Mutating a minibinder against a Lactococcus winged helix-turn-helix protein

A surface built from loops and parts of helices, with charged side chains beside greasy ones, poses an awkward chemical problem. A binder has to cover the nonpolar groups while giving any polar atom it buries a partner to replace water. That was the problem here, on a winged helix-turn-helix domain-containing protein from Lactococcus. None of the binders was made or assayed, so every structure and outcome below was computed rather than measured.

The target sequence: MIQRLKYSMIWIRNEVLMMGKISQSDRILQFIKEKGSITRLQAANEVGAFELSARIVELEREGYTFIKEPIKVKNRYGDTVRVMQYSLFGE

The starting binder, 93 residues long: MKLEKGKLYKINITSNGKSIEVLAQIDFYGTSLDVFGKNLSKKQQRIVVKALRKLAKENGLKYNFLFKKLSEEEMKELMKEYEVVEIDIEVEQ

This is the structural model for those sequences.
Amino acid sequence: MIQRLKYSMIWIRNEVLMMGKISQSDRILQFIKEKGSITRLQAANEVGAFELSARIVELEREGYTFIKEPIKVKNRYGDTVRVMQYSLFGE
Amino acid sequence: MKLEKGKLYKINITSNGKSIEVLAQIDFYGTSLDVFGKNLSKKQQRIVVKALRKLAKENGLKYNFLFKKLSEEEMKELMKEYEVVEIDIEVEQ
């Protein structure tokens, strides 16, 4: 048991996602890998995570690296607002 | 070169006479690569992306690589868990 957890840090995270017992941080990672990027609104609406920046800091403390880019989007009232977008390298 | 799920690739990337060592493996979903290395700068990560894009393309993988920093000890532990295949890649600037 202990050796399996140590052996499979990334595997355990991915397996937890499959078994439906996943953290918000794990769901955020999965979303970014699948969709390419994430914003706070997407995290709240698509993942159920209302504290995206805090979850990103926790992942960075675990050693994950993200591209952080402010982008402009329209809110529900048509106003242009700046939000932080988090993505992975390679694009 | 054909990559296989369940193998760990120890990749030595040379660019302008400097080398970067990373470990890489096909991610859980089979869609991209997970990349592990010691404290790589953003510039070093971009060099790694450049080196690995062709390899990813040849294997039908996306280029949105997930980078995770590991200590030297953690990298040694990871290499114990998988069959390790060594690759050397040279990158032009």

The starting design had no reliably modelled position on the target. Each step mutated the current lead, meaning the best design so far, and was compared with it.

In step 1, predicted binding after K68L+E81D was worse than that of the current lead. The mutations traded a charge for a hydrophobic group on the binder's fourth strand and shortened an acid in its second helix. Neither design settled on the target, so there were no contacts to explain the difference.

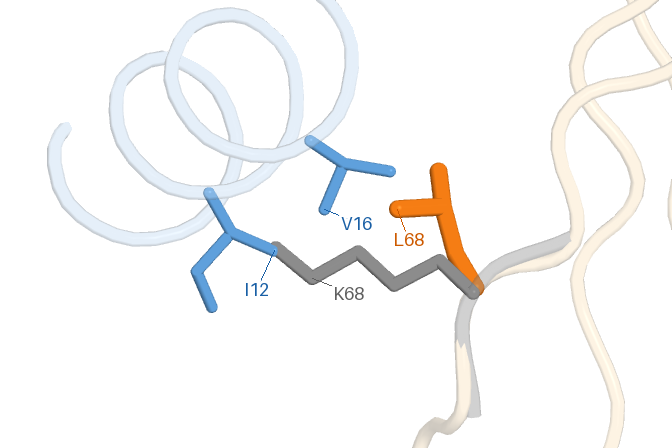
K68L near target I12 and V16, with the old binder laid onto the new pose; in the close-ups the old side chain is gray, the new one orange and the target's residues blue. In every panel, a dashed line is a polar contact in that particular model; the text goes by what most predictions agree on, which may be fewer bonds.

In step 2, the D34E form was predicted to grip the target less tightly. This kept a negative charge on the binder's third strand but moved it one methylene farther out. With the placement still uncertain, the loss could not be traced to an interaction.

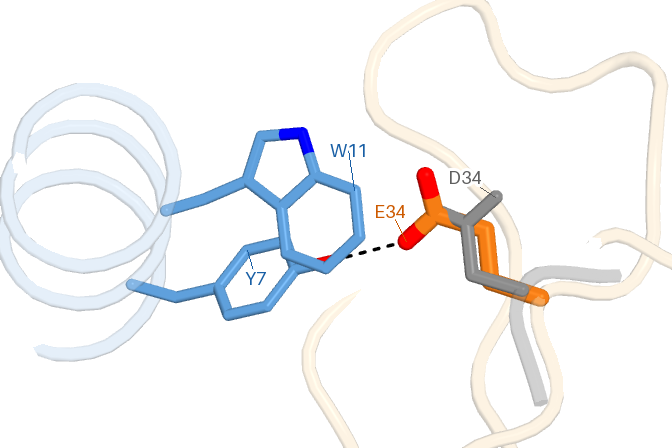
D34E with target Y7 and W11, the old binder laid onto the new pose.

In step 3, F28H+V49I+K68S gave a weaker predicted binder than the current lead. A loop ring became more polar, a side chain in the first helix grew, and the strand lysine shrank to serine. Again no dependable complex emerged, and the starting design remained the lead.

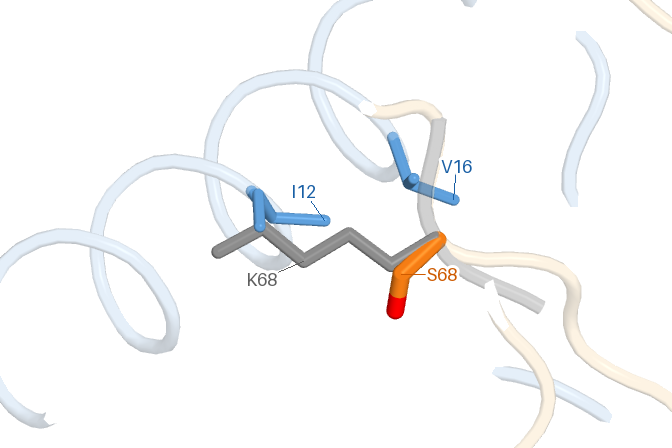
K68S with target I12 and V16, the old binder laid onto the new pose.

In step 4, modelled binding after K62P+N64Q was better than that of the current lead. Both mutations lay in the loop before the binder's fourth strand, and the binder now took up a definite position. Its P62 made no lasting contact, while its Q64 brushed target G36 and the terminal stretch from L88 to E91. Nearby, binder Y63 and F65 formed backbone hydrogen bonds with target E91 and F89, respectively. Proline may have stiffened the loop, or glutamine's extra reach may have helped, but the two effects could not be separated. Both mutations were carried forward.

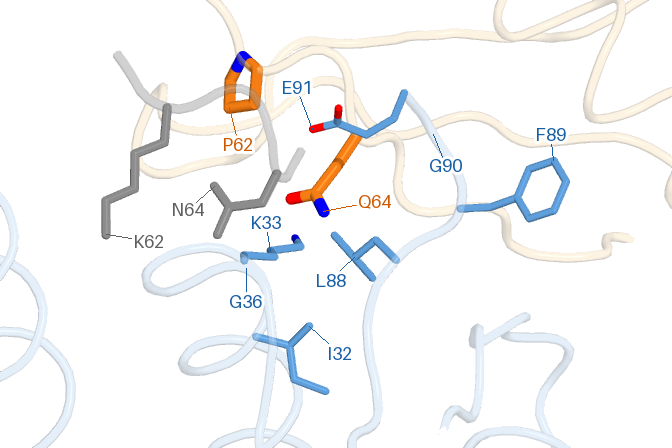
K62P+N64Q with target I32, K33, G36 and L88 through E91.

In step 5, the T31R+V49Y+F65V form was expected to hold the target far less tightly, and it lost its defined placement. In the lead, binder T31 had no regular partner, V49 in the first helix rested against target F89 and G90, and F65 paired its backbone with target F89. Tyrosine may have been too bulky at 49, or a branched valine may have disturbed the loop at 65. The added arginine could not be ruled out either.

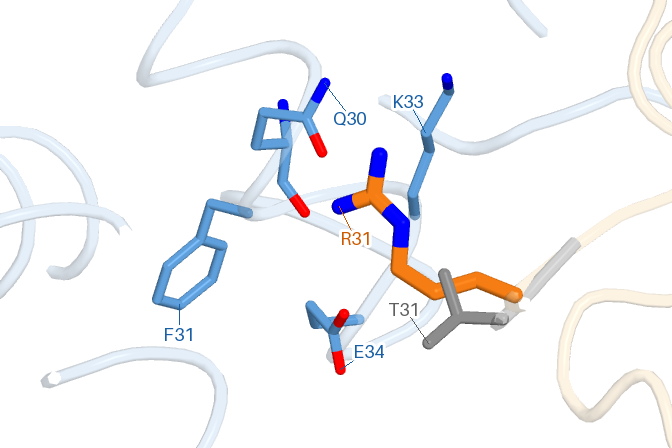
T31R with target Q30, F31, K33 and E34, the variant laid onto the earlier design's pose.

In step 6, V49L+Y63M made a much weaker predicted binder, again without a settled position. The hydrogen bond from binder Y63 to target E91 had used backbone atoms, which methionine could in principle still supply. Crowding by the longer leucine against target F89 and G90 was therefore plausible, although removing the tyrosine ring could also have altered the loop.

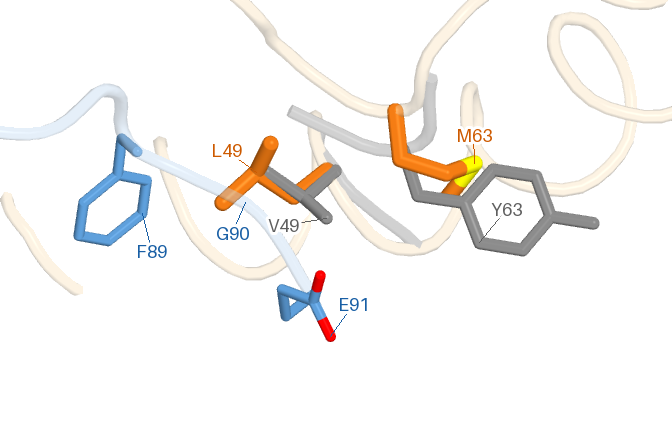
V49L+Y63M with target F89, G90 and E91, the variant laid onto the earlier design's pose.

In step 7, computed binding after Y29W+T31H was worse than that of the current lead. Binder Y29, in a loop, had leaned on target Q30, while T31 had no consistent contact. With larger side chains at both positions, the complex was no longer well defined. Tryptophan may have fitted poorly where tyrosine had sat, but it was never tried alone.

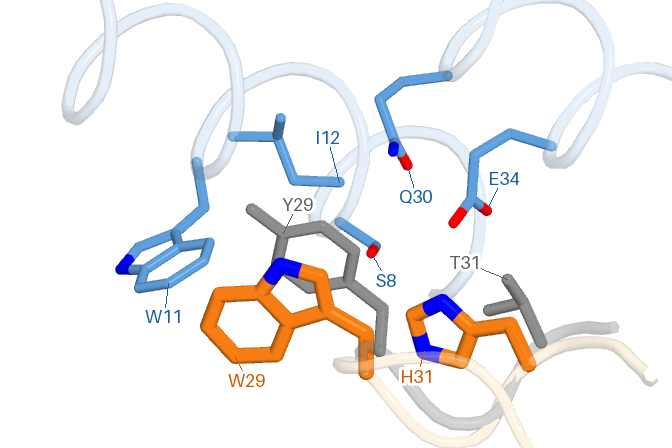
Y29W+T31H with target S8, W11, I12, Q30 and E34, the variant laid onto the earlier design's pose.

In step 8, the Q45S+Y63R form was predicted to grip about as tightly as the lead, and it was not kept. Serine in the binder's first helix still touched target F89, as glutamine had. Binder R63 only grazed target G90 and E91, losing the backbone bond that Y63 had made. The binder shifted, however, so that its R53 hydrogen-bonded to the backbone of target G90, its Q64 lay against target L88, and its F67 met target T65. These gains apparently offset the loss, and the tyrosine at 63 did not seem indispensable.

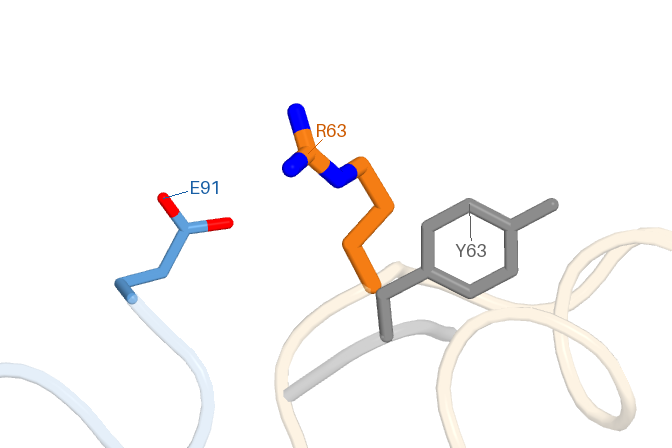
Y63R with target E91.

In step 9, V49N+L66D produced a far weaker binder in the prediction, with no trustworthy placement. Binder V49 had covered target F89 and G90, and L66, on the fourth strand, had nestled among target L29, K33, Y64 and L88. Both mutations put polar groups where hydrocarbon had been. Aspartate could conceivably have paired with the target lysine, but stripping water from a carboxylate among leucines and a tyrosine is costly. That was a likely cause, though the asparagine may have shared the blame.

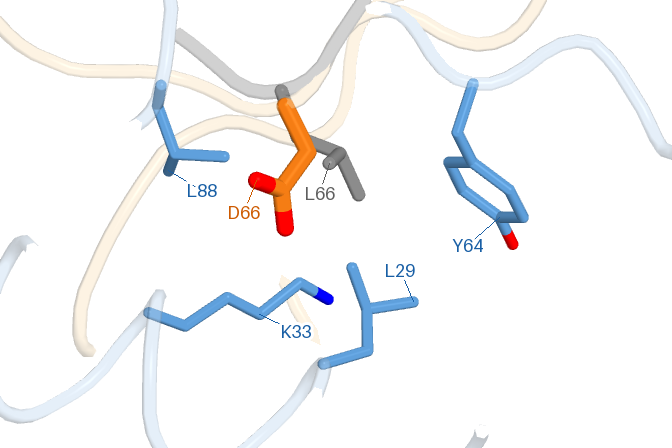
L66D with target L29, K33, Y64 and L88, the variant laid onto the earlier design's pose.

In step 10, predicted binding after Q45K was far better than that of the current lead. Binder Q45 had contacted target F89 alone, whereas lysine lay against both F89 and T65. No salt bridge appeared, which suggested that the long hydrocarbon stem was useful, spanning the two residues while the charged tip could stay in water. The gain belonged to this single mutation, and the variant became the lead.

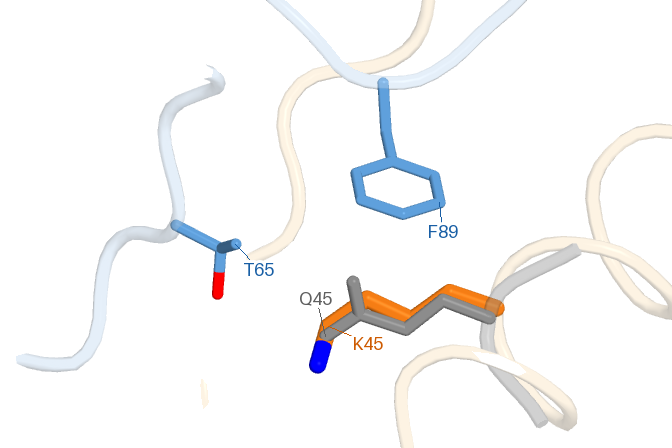
Q45K with target T65 and F89.

In step 11, the N16D+K45M+P62K form was modelled as gripping more tightly. Binder position 16, in a loop, stayed clear of the target. Methionine at 45 kept the contact with target F89 but gave up T65, and the restored lysine at 62 hydrogen-bonded to the backbone of target K33. As the binder shifted, its F28 reached target I12, its F65 side chain met target F89, and its K68 met target G63. Binder K42 and V49 came off target F89, and binder R53 lost a salt bridge to target E91. No single mutation could take the credit, but the proline from step 4 was evidently no longer needed. All three were carried forward.

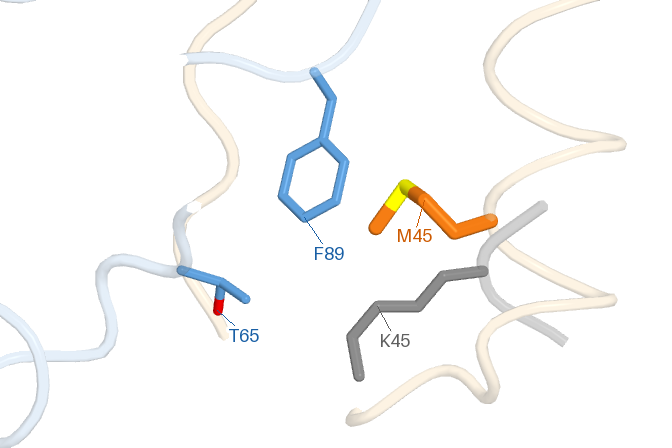
K45M with target T65 and F89.

In step 12, F28Y+K68R+E81V was a far weaker predicted binder than the current lead. The binder moved, and its residue 28 left target I12 for N14 and M18. Arginine at 68 kept lysine's contacts with target G63 and Y64 and added hydrogen bonds to the backbones of target I10 and E62. Valine at 81 lost a faint contact with target L5. These contacts did not readily explain so large a drop, and the extra hydrogen bonds clearly did not guarantee a better design.

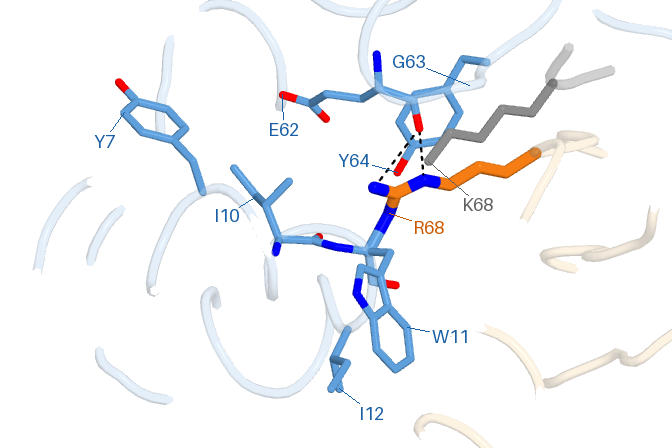
K68R with target Y7, I10, W11, I12, E62, G63 and Y64.

In step 13, expected binding after F67W was far worse than that of the current lead. On the binder's fourth strand, F67 had paired its backbone with target T65 and laid its ring against target F89. Tryptophan kept the backbone bond, but its side chain rested on T65 instead. Binder F65 also lost its packing against target F89, and binder F28 left target I12. In return, binder Y63 gained a backbone bond to target E91 and binder F65 touched target G90, but this did not compensate. The larger indole probably could not fit where the phenyl ring had.

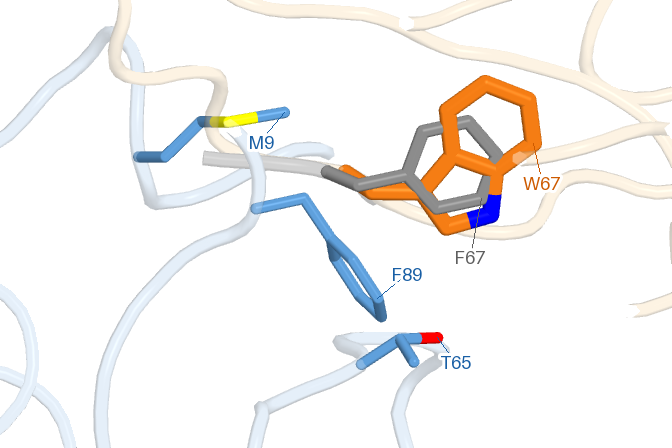
F67W with target M9, T65 and F89.

In step 14, the T31P+M45K form was predicted to hold the target less tightly. Binder position 31 had no regular contact before or after, and lysine at 45 again spanned target T65 and F89. The binder shifted, gaining the same contacts through its Y63 and F65 as in the previous step. It also lost the same ones through its F28 and F65, along with a salt bridge from its D34 to target K33. Since lysine had served well in step 10, proline distorting the loop was a reasonable suspect, but methionine may simply have suited this lead better.

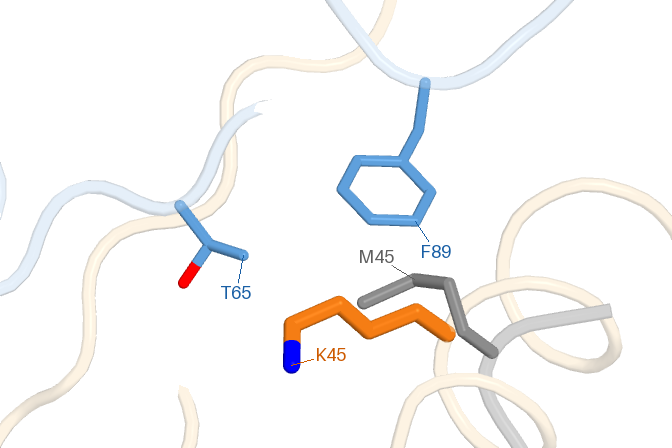
M45K with target T65 and F89.

In step 15, V49A+R53L gave a stronger predicted binder than the current lead. Both positions lay in the binder's first helix. V49 had touched target G90, whereas alanine sat against target F89. R53 had been without a steady partner, whereas leucine lay along target E91. The binder shifted, bringing its K42 and R46 onto target F89 and its M45 onto target T65, at the cost of packing between its F65 and target F89 and between its L66 and target L88. The smaller residue at 49 may have let the helix approach more closely, in keeping with the poor showing of larger ones, although position 49 was never changed alone. Both mutations were kept.

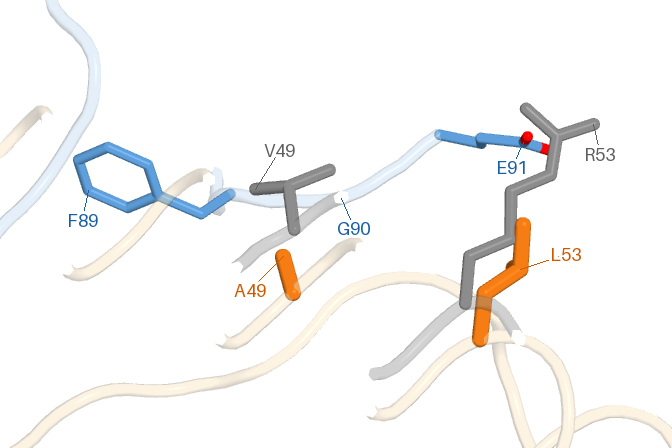
V49A+R53L with target F89, G90 and E91.

In step 16, computed binding after E81P was on par with that of the current lead. Neither glutamate nor proline at this position in the binder's second helix made a lasting contact with the target. Proline can disrupt a helix, but any such effect apparently did not reach the interface. The mutation was not adopted.

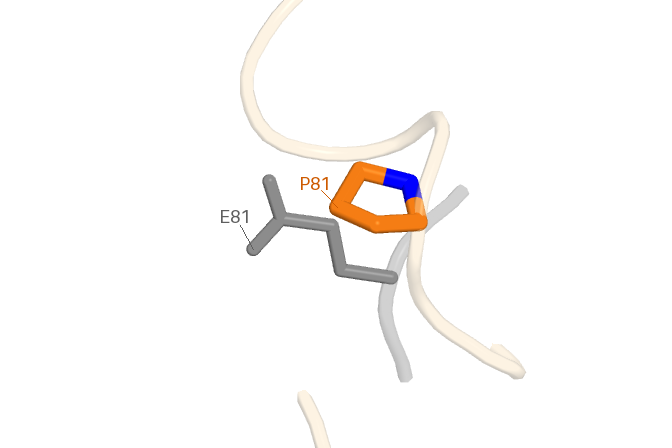
E81P, with no target residue close enough to be drawn.

The best design overall was the one from step 15, which differed from the start by N16D+Q45M+V49A+R53L+N64Q. It was predicted to bind far better than the start, through a confidently modelled interface.

The final sequence: MKLEKGKLYKINITSDGKSIEVLAQIDFYGTSLDVFGKNLSKKQMRIVAKALLKLAKENGLKYQFLFKKLSEEEMKELMKEYEVVEIDIEVEQ

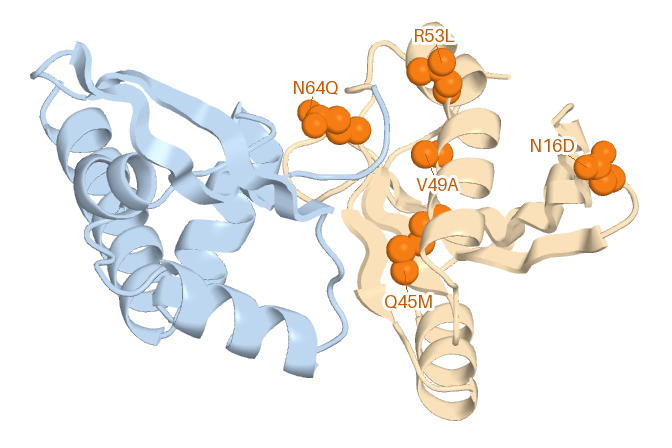
The whole final complex, with the target pale blue, the binder pale orange and the side chains that differ from the start as orange spheres.

The predictions favored a binder that paired its backbone with the target's loops and surrounded target F89. Binder Y63, F65, F67 and K69 made backbone hydrogen bonds with target E91, F89, T65 and G63, respectively. The F89 ring was covered by binder K42, M45, R46, A49 and F67. The preferred side chains there were phenylalanine at 67, a long, unbranched methionine or lysine at 45, and probably a small nonpolar residue at 49, accompanied by leucine at 53 against target E91.

Next to that patch, the models favored a hydrophobic residue at binder 66, against target L29, K33 and Y64, with binder K68 lying on target G63 and Y64. Polar groups completed the interface. Binder D27 and D34 formed salt bridges with target K33, while binder K62 and Q64 hydrogen-bonded to the backbones of target E34 and G36.

The clearest change to avoid was tryptophan at binder 67, and glutamate at 34 was also unfavorable, though tried only before the binder had a defined position. Larger or polar residues at 49, an acid at 66, and replacements at 28, 31 and 68 appeared only in designs predicted to bind worse, but always with other mutations, so those warnings were less certain.